The target is a CHAP domain-containing protein from Staphylococcus. CHAP domains are commonly found in enzymes that cut the bacterial cell wall.

Target sequence: MKYNTYAKGQCTYYVFDRVKEDHHLISNQWGDAKYWANKAKKQGYTVNENPTKGSILHYPKGKHGHVAYVEQVNNDGSLIVSDMNFRKPYEITTRFVDVYQVDQFNYIHPKSNTDMT

The starting design is an antibody Fv, a heavy and a light variable domain. Residues are numbered sequentially along each chain, not by an antibody numbering scheme.

Starting design: VH: DVQLQESGPSLVKPSQTLSLTCSVTGDDVIASSWSWIRKFPGNRLEYMGYVSIFGDTYYNPSLKSRISITRDTSKNQYYLDLNSVTTEDTATYYCANGDGYYWGQGTLVTVSA VL: DIVLTQSPATLSVTPGNSVSLSCRASQSVKKRLHWYQQKSHESPRLLIKAATERASGIPSRFSGSGSGTDFTLSINSVETEDFGMYFCQQRSSDSNTFGGGTKLEIK

Modelled complex:
Amino acid sequence: MKYNTYAKGQCTYYVFDRVKEDHHLISNQWGDAKYWANKAKKQGYTVNENPTKGSILHYPKGKHGHVAYVEQVNNDGSLIVSDMNFRKPYEITTRFVDVYQVDQFNYIHPKSNTDMT
Amino acid sequence: DVQLQESGPSLVKPSQTLSLTCSVTGDDVIASSWSWIRKFPGNRLEYMGYVSIFGDTYYNPSLKSRISITRDTSKNQYYLDLNSVTTEDTATYYCANGDGYYWGQGTLVTVSA
Amino acid sequence: DIVLTQSPATLSVTPGNSVSLSCRASQSVKKRLHWYQQKSHESPRLLIKAATERASGIPSRFSGSGSGTDFTLSINSVETEDFGMYFCQQRSSDSNTFGGGTKLEIK
Repeated sequence: MKYNTYAKGQCTYYVFDRVKEDHHLISNQWGDAKYWANKAKKQGYTVNENPTKGSILHYPKGKHGHVAYVEQVNNDGSLIVSDMNFRKPYEITTRFVDVYQVDQFNYIHPKSNTDMT
Repeated sequence: DVQLQESGPSLVKPSQTLSLTCSVTGDDVIASSWSWIRKFPGNRLEYMGYVSIFGDTYYNPSLKSRISITRDTSKNQYYLDLNSVTTEDTATYYCANGDGYYWGQGTLVTVSA
Repeated sequence: DIVLTQSPATLSVTPGNSVSLSCRASQSVKKRLHWYQQKSHESPRLLIKAATERASGIPSRFSGSGSGTDFTLSINSVETEDFGMYFCQQRSSDSNTFGGGTKLEIK
């Protein structure tokens, strides 16, 4: 089982732990959030515009980018996401993604824990 | 409960900038996207634009570069600026959350000399 | 830009009867079509989201159907509180438009 090596208080740290709590895996070596989608593609992860519960919303803009964990996909296709450090380090926020914004982002789909063995 | 309240002038002169504030209570302004919509005389609705949870904006092409939507996370408010107004901009202006569940009560803005 | 055409423009109905309101899109919007009610001097109220999903707190006499380009709002057994304007709205990543509305009035 991989250890969380991302910096505490950051969105990357938070999302890694949320994925692990959901019994799925992502790399602990993708670096800044802005790189995650490209790093995931190169390592054979599915990255697309179609969110599922437990996928990672990827926002590549800004100095470091941002990542959020998809907590829920609503019946109309809108999302509830959770993230850390959007406003300040260690702060966890729950945020709503309107359906008309959903396909403006890429989503990284973690691999099953069966890949741990 | 989430509540939205528009505030700003009810009368603006042609060529001036219309500036409106939406005050949000019961939710964090970073937790959702936030929209501006207006209703013209004659019951025609126009979607003006939004600010996203990440601060990106969408603007109705009919408003081109006249519109700006911004937010202030410390005041839990978001704003509409509409430049170079004409009498055609007379309307009731609404703020709303992005999915349309919550609307302000609306504020009538008249553009007149 | 996606044009939404609502018909009829005005619909007169006796309370207790049922009605259907039409919204037609100039191109497919899939299920990304929403319905609002607006009574005089009130803000719009979300009735139906995603073509068929009744919004929280909306009475079961309201229902939505359709996908793609043709959408219907149905009101079973109209009540006096239902009179007012009805608007459809489509939402996509780069287009967000309203229909022209249907006025529901007492016959």

The heavy chain does most of the work in the starting model. Phe54, in CDR-H2, sits among the target's Leu57, Tyr59, His66, Phe86 and Phe105. Nearby, heavy Asp56 hydrogen-bonds to Tyr59 and forms a salt bridge with Lys61. Heavy Ile53 lies against Arg95, and heavy Ile30 against Phe86 and Arg87; the backbones of both also hydrogen-bond to Arg95. Heavy Ala31 makes a backbone-to-backbone hydrogen bond with Phe96, and heavy Asp28 pairs its charge with Arg87.

Toward the target's helix, heavy Tyr50 rests on Gln101, while heavy Ser33 hydrogen-bonds to Asp98 just before it. In CDR-H3, heavy Asp99 touches Phe96 and hydrogen-bonds through its backbone to Asp98. The light chain adds Arg32 paired with Asp103, Arg91 against Tyr100, Ser93 against Gln104 and Ala50 against Asp76.

Everything below, structures and outcomes alike, is a computed prediction that no experiment has checked. Each variant is compared with the baseline, the best design so far.

### Trial 1: light Ala55Leu

This mutation puts a larger, greasier side chain in CDR-L2. The variant ranks level with the baseline, which stays as it is. Light Ala55 has no steady contact with the target, and neither does Leu55. The added bulk probably changes little because it has nothing on the target to press against.

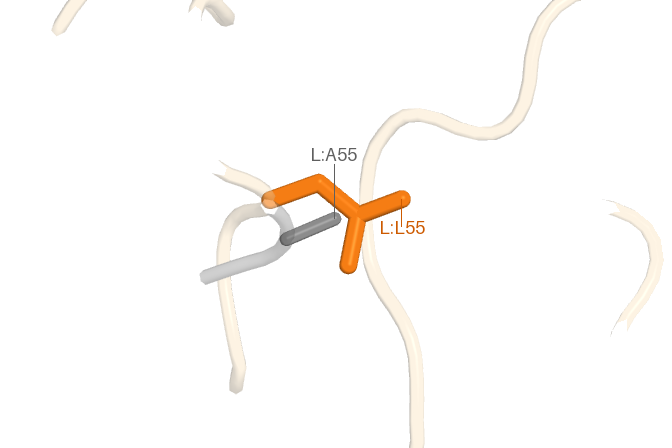
Light Ala55Leu, with the old side chain in gray and the new one in orange; target residues would be blue, but none is close enough to be drawn. In every panel, a dashed line is a polar contact in that particular model; a bond that most other predictions lack is treated as absent in the text.

### Trial 2: heavy Asp56Tyr

Here a small, negatively charged residue in CDR-H2 becomes a large aromatic one. The variant is predicted to bind much worse, and the baseline is kept. Heavy Asp56 holds both a hydrogen bond to the target's Tyr59 and a salt bridge with Lys61. Tyr56 has only slight contact with Tyr59, Lys61 and Gln104. A likely reason is the lost negative charge, which leaves Lys61 without its partner.

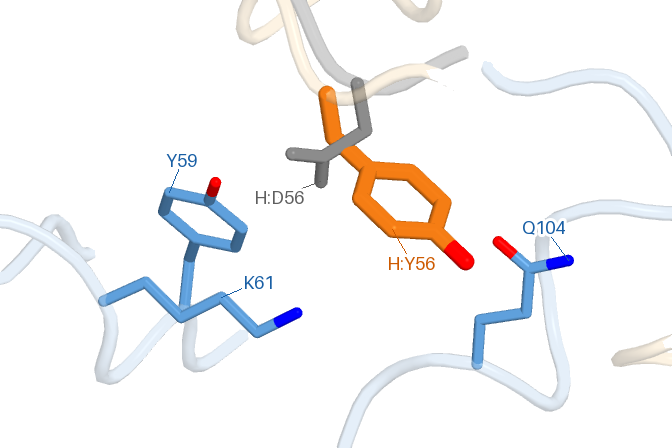
Heavy Asp56Tyr beside the target's Tyr59, Lys61 and Gln104.

### Trial 3: heavy Asp56Phe

The same position now receives an aromatic ring with no polar group. By the model, this variant is far less likely to bind, so the baseline does not change. Heavy Phe56 does find surface to cover, resting on the target's Tyr59, Gln104 and Phe105. What disappears is the hydrogen bond to Tyr59 and the salt bridge with Lys61. The new packing apparently does not make up for the missing charge.

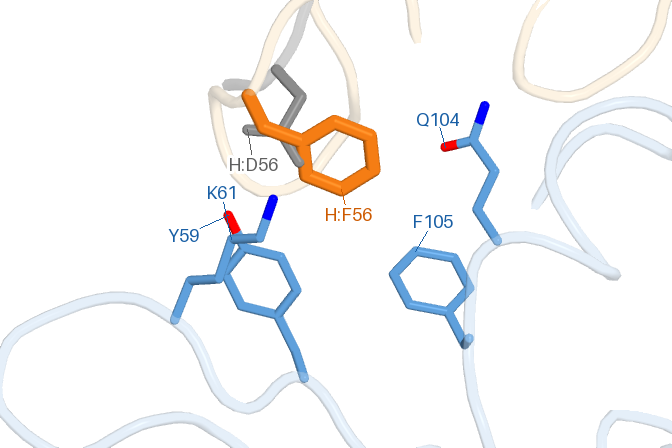
Heavy Asp56Phe beside the target's Tyr59, Lys61, Gln104 and Phe105.

### Trial 4: heavy Tyr50Phe

This mutation removes a single hydroxyl group from CDR-H2 and keeps the aromatic ring. Predicted binding is essentially unchanged, and the baseline stays. Both heavy Tyr50 and Phe50 lie against the target's Gln101, so the ring seems to supply most of what matters here. Elsewhere, light Glu53 comes near the target's Asp76, a pairing of like charges, with no visible effect on the ranking.

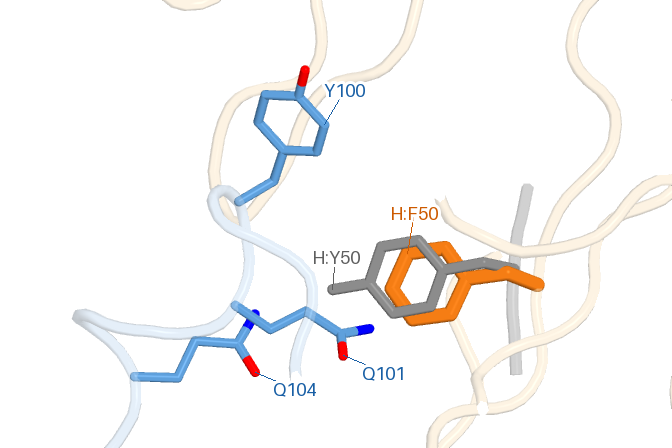
Heavy Tyr50Phe beside the target's Tyr100, Gln101 and Gln104.

### Trial 5: heavy Ala31His

In CDR-H1, a methyl group gives way to a larger, polar ring. The variant and the baseline rank about equally, and the baseline is retained. The main contact at heavy position 31 is a backbone-to-backbone hydrogen bond with the target's Phe96, which survives the mutation. That may be why the side chain matters so little. The neighboring heavy Ser32 also settles against Phe96, without a predicted gain.

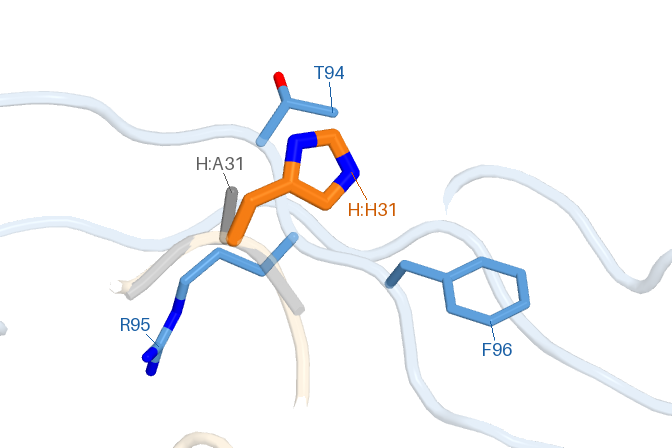
Heavy Ala31His beside the target's Thr94, Arg95 and Phe96.

### Trial 6: heavy Ser52Pro

Serine becomes proline in the middle of CDR-H2. The mutation is predicted to impair binding severely, and the design goes back to the baseline. Heavy Ser52 itself makes only light contact with the target's Gln101, so little is lost directly. With Pro52, however, the model no longer places the residue with confidence. Proline's rigid ring restricts the backbone, which may disturb a loop that carries several important contacts.

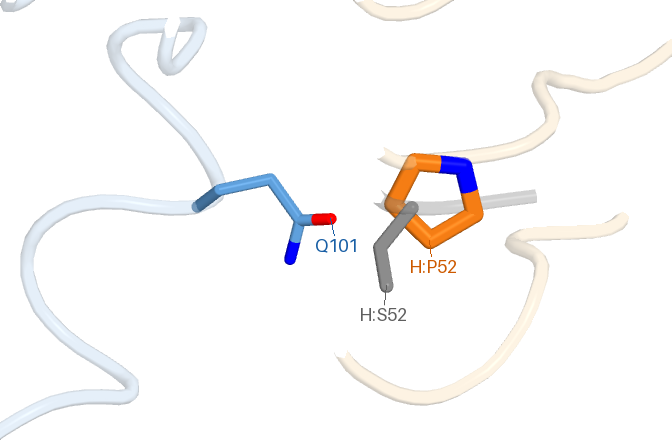
Heavy Ser52Pro beside the target's Gln101.

### Trial 7: heavy Phe54Ile

The mutation swaps the aromatic ring at the center of the interface for a smaller, branched side chain that is still greasy. The variant ranks far lower, and the baseline stands. Heavy Phe54 touches the target's Leu57, Tyr59, His66, Phe86 and Phe105 all at once. For Ile54 the model finds no placement it trusts. Greasiness alone seems not to be enough here; the size and flat shape of phenylalanine probably count too.

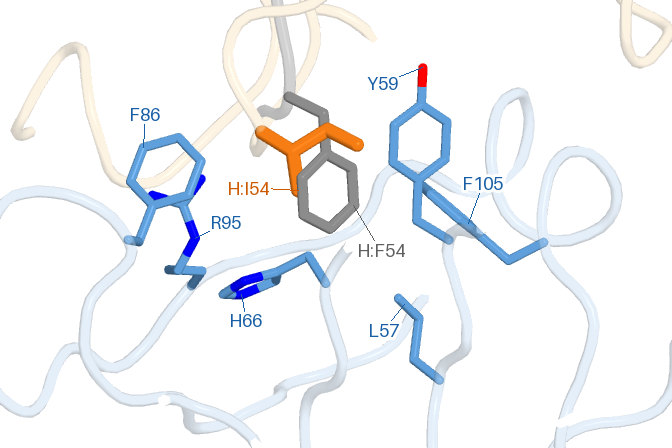
Heavy Phe54Ile beside the target's Leu57, Tyr59, His66, Phe86, Arg95 and Phe105.

### Trial 8: heavy Ser33Thr

This is a small change in CDR-H1, adding a methyl group and keeping the hydroxyl. The model sees no real difference in binding, so the baseline carries on. Heavy Ser33 hydrogen-bonds to the target's Asp98, whereas Thr33 hydrogen-bonds to Gln101. One polar partner replaces another, which plausibly explains the even result.

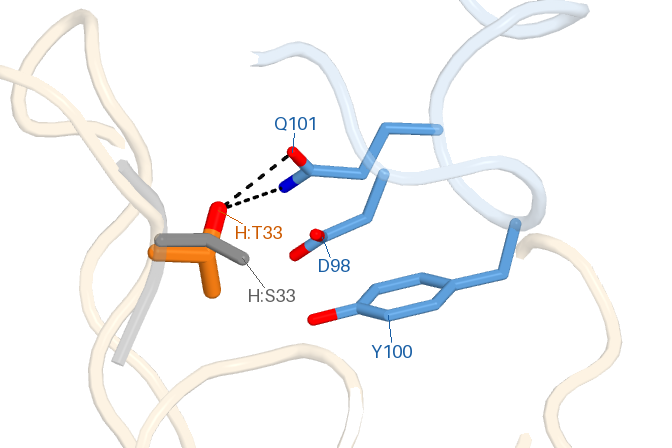
Heavy Ser33Thr beside the target's Asp98, Tyr100 and Gln101.

### Trial 9: heavy Ile53Phe

A branched, greasy residue in CDR-H2 becomes a bulkier aromatic one. The variant is predicted to bind far more weakly, and the mutation is not kept. Heavy Ile53 lies against the target's Arg95 and hydrogen-bonds to it through its backbone. Phe53 has no reliable modelled position. Its extra size may be hard to fit at this spot, right beside heavy Phe54.

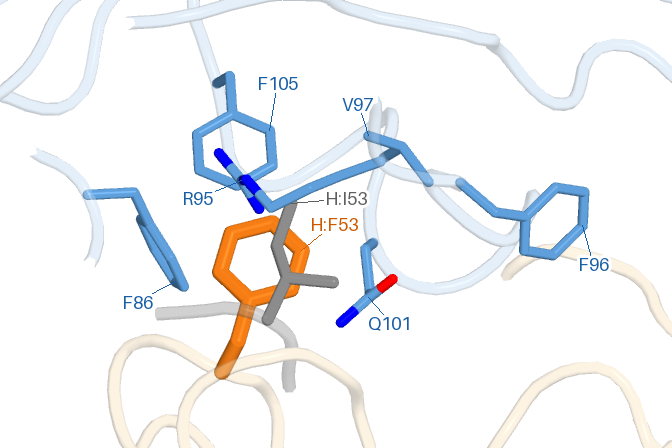
Heavy Ile53Phe beside the target's Phe86, Arg95, Phe96, Val97, Gln101 and Phe105.

### Trial 10: heavy Phe54His

Position 54 is tested again, this time with a ring that is aromatic but smaller and more polar. Binding is predicted to be much worse, and the baseline remains. As with isoleucine, the model cannot settle on a position for heavy His54 among the target residues that Phe54 covers. Isoleucine is greasy without being aromatic, and histidine is aromatic without being very greasy. Phenylalanine is both, and larger than histidine, which may be what this pocket needs.

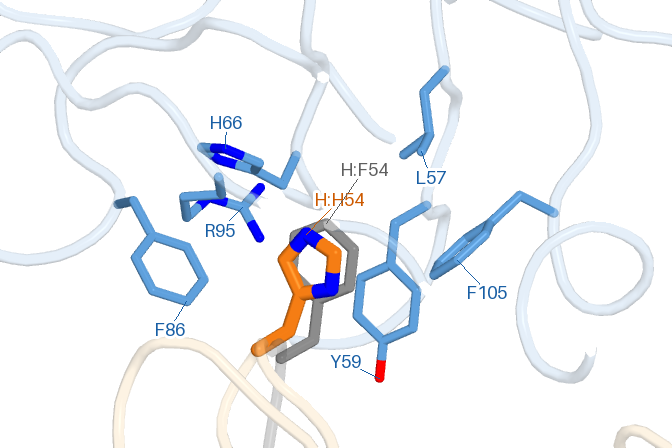
Heavy Phe54His beside the target's Leu57, Tyr59, His66, Phe86, Arg95 and Phe105.

### Trial 11: heavy Gly98Asp

The mutation adds a negatively charged side chain to CDR-H3, where there was none. The variant is less likely to bind, by the model, and the baseline is unchanged. Heavy Gly98 only grazes the target's Asp98 and Tyr100. Heavy Asp98 gains a hydrogen bond to Tyr100 and packs against it, but it also brings its charge close to the target's own Asp98. Repulsion between the two negative charges is a reasonable explanation for the loss.

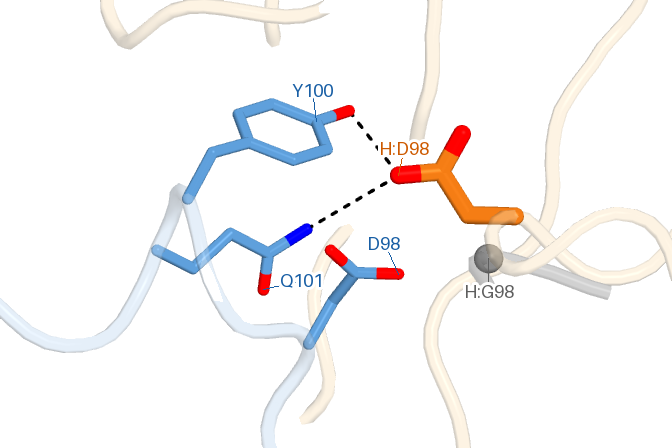
Heavy Gly98Asp beside the target's Asp98, Tyr100 and Gln101.

### Trial 12: heavy Ile30Glu

A greasy residue in CDR-H1 becomes a negatively charged one, close to a positive charge on the target. The variant ranks lower, and the baseline holds. On contacts alone this is surprising: heavy Glu30 still touches the target's Phe86 and Arg87, keeps the backbone hydrogen bond to Arg95, and adds a salt bridge with Arg87. The contacts do not explain the loss. One possibility is the cost of placing a charge where a greasy side chain sat against Phe86.

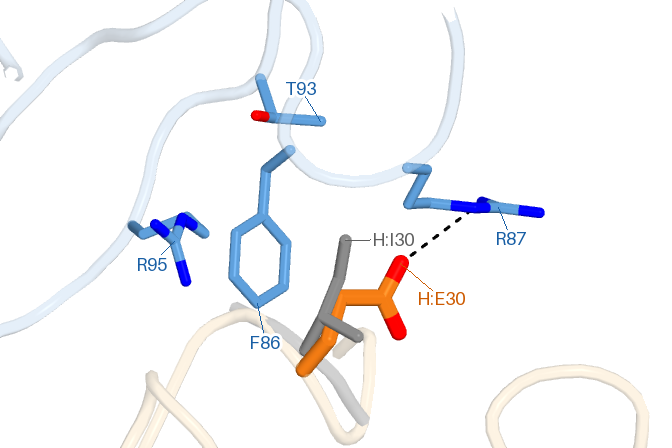
Heavy Ile30Glu beside the target's Phe86, Arg87, Thr93 and Arg95.

### Trial 13: heavy Asp56Gly

At heavy position 56, this mutation takes the side chain away altogether. The variant is predicted to bind much worse, so the baseline is kept. Gly56 only brushes the target's Tyr59, and the salt bridge with Lys61 is gone. Other residues shift: heavy Arg71 reaches Phe86, while heavy Asp99 leaves Phe96 for Asp98 and Tyr100. These new contacts do not appear to offset the missing acid.

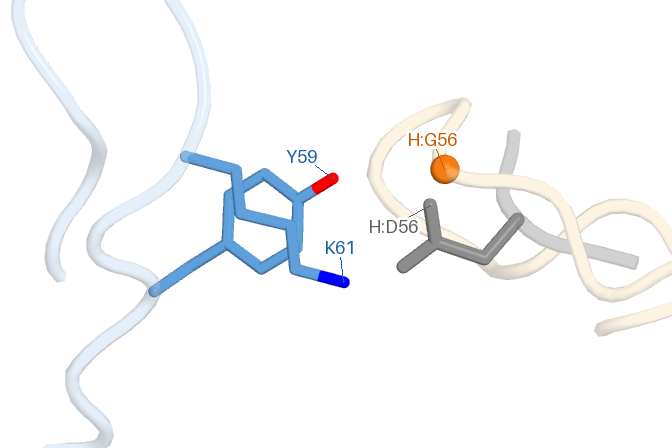
Heavy Asp56Gly beside the target's Tyr59 and Lys61.

### Trial 14: heavy Asp28Asn

The side chain in CDR-H1 keeps nearly the same size but loses its charge. The mutation is predicted to impair binding, and the design reverts to the baseline. Heavy Asp28 forms a salt bridge with the target's Arg87, while Asn28 has little contact with it. The light chain gains a little, with Arg32 against Val99 and Ser93 hydrogen-bonded to Asp103. Losing the charge pair with Arg87 is the likeliest cause.

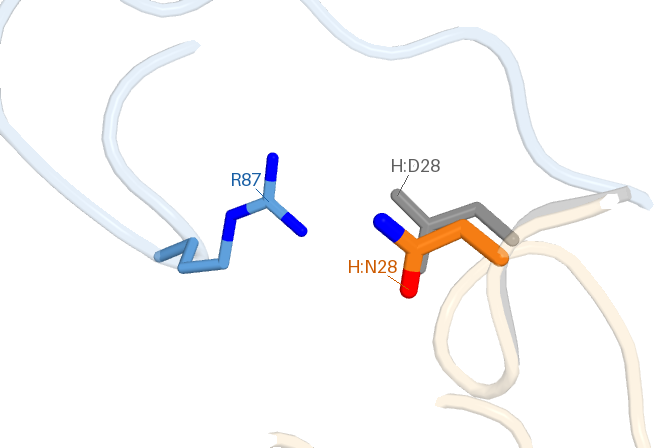
Heavy Asp28Asn beside the target's Arg87.

### Trial 15: heavy Asp56Asn

Now position 56 loses its charge while keeping its approximate size. This variant too is predicted to bind worse, though the drop is smaller than with tyrosine, phenylalanine or glycine, and the baseline stays. Heavy Asn56 has only weak contact with the target's Tyr59 and Gln104, and no salt bridge with Lys61. The shared feature of all four replacements is the missing negative charge, which points to its importance here.

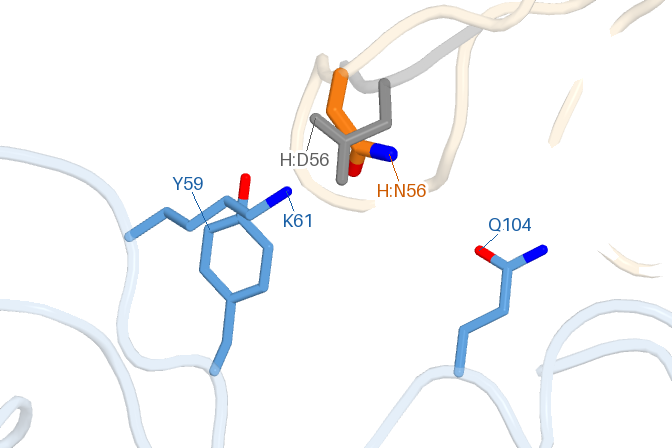
Heavy Asp56Asn beside the target's Tyr59, Lys61 and Gln104.

### Trial 16: heavy Gly100Gln

This mutation gives CDR-H3 a long, polar side chain in place of none. The variant is predicted to bind better and becomes the new baseline. Yet neither heavy Gly100 nor Gln100 has a steady contact with the target. The change appears on the light chain, where His34 now hydrogen-bonds to the target's Tyr100 and packs against it. The benefit may therefore be indirect, though the contacts do not show how Gln100 brings it about.

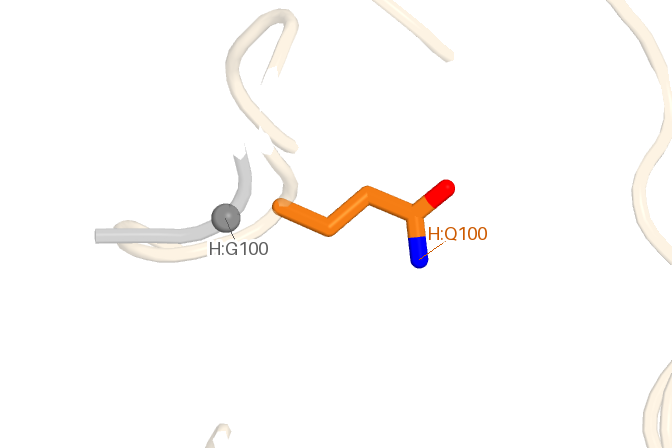
Heavy Gly100Gln, with no target residue close enough to be drawn.

### Trial 17: heavy Asp99Tyr

Built on the baseline that carries Gln100, this mutation replaces a small acid in CDR-H3 with a large aromatic residue. The variant ranks lower, and the Gln100 design remains the baseline. Heavy Tyr99 still touches the target's Phe96 and adds a hydrogen bond to Ser78, and heavy Tyr50 reaches Tyr100. In exchange, light Arg32 and His34 both lose their contacts with Tyr100. The bulkier side chain may be what upsets the light chain's fit.

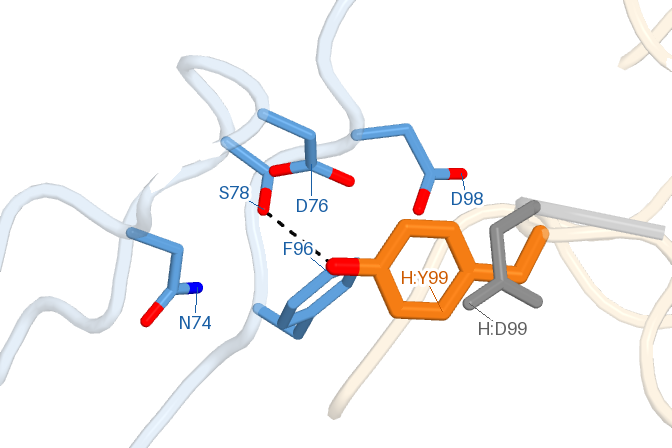
Heavy Asp99Tyr beside the target's Asn74, Asp76, Ser78, Phe96 and Asp98.

### Trial 18: heavy Ser32Arg

Also built on the Gln100 baseline, this mutation puts a long, positively charged side chain in CDR-H1. It is predicted to improve binding, and the variant becomes the new baseline. Heavy Ser32 hardly reaches the target's Phe96, whereas Arg32 lies against it. Light Lys49 also comes to rest on Asp76. The longer side chain's added contact with Phe96 is a plausible source of the gain, though perhaps not the only one.

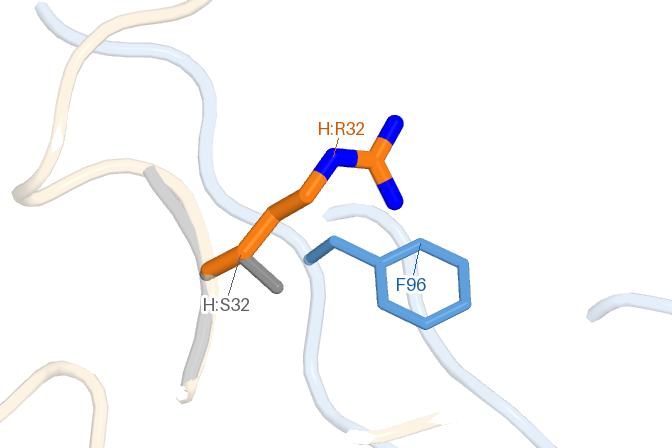
Heavy Ser32Arg beside the target's Phe96.

### The final design

The best design overall carries two mutations, heavy Gly100Gln/Ser32Arg, and is predicted to bind far better than the starting design.

Final design: VH: DVQLQESGPSLVKPSQTLSLTCSVTGDDVIARSWSWIRKFPGNRLEYMGYVSIFGDTYYNPSLKSRISITRDTSKNQYYLDLNSVTTEDTATYYCANGDQYYWGQGTLVTVSA VL: DIVLTQSPATLSVTPGNSVSLSCRASQSVKKRLHWYQQKSHESPRLLIKAATERASGIPSRFSGSGSGTDFTLSINSVETEDFGMYFCQQRSSDSNTFGGGTKLEIK

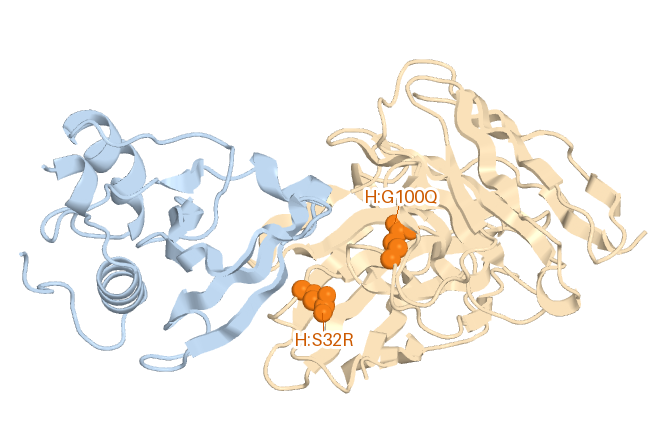
The whole final complex, with the target in pale blue, the binder in pale orange, and the side chains that differ from the start as orange spheres.

### What this target wants from a binder

The predictions favor a heavy chain that anchors the complex through CDR-H1 and CDR-H2. At heavy position 54, they favor phenylalanine, set among Leu57, Tyr59, His66, Phe86 and Phe105; both isoleucine and histidine fare far worse. At heavy position 56, they favor aspartate, which answers Lys61 and hydrogen-bonds to Tyr59. None of its four replacements keeps the charge, and all lose ground, even the one that packs well. Heavy Asp28 plays a similar part opposite Arg87.

Around these anchors, shape and backbone matter. Isoleucine is favored over phenylalanine at heavy position 53, and proline at position 52 is best avoided. Isoleucine also beats glutamate at position 30, a warning that an extra salt bridge does not guarantee a better prediction. Heavy positions 31, 33 and 50 look more tolerant, at least to the single change tried at each.

Near the target's helix, the predictions favor light-chain contacts with Tyr100, which in the final model come from Arg32, His34 and Arg91. They disfavor an added acid at heavy position 98, close to the target's Asp98, and a bulky tyrosine at heavy position 99. Positive charge suits this side better: in the final model, light Arg91 pairs with Asp98 and light Lys49 with Asp76.

Glutamine at heavy position 100 and arginine at heavy position 32 are both favored, the first for reasons the contacts leave open. Each was tried only once, so how well other side chains would do there remains unknown.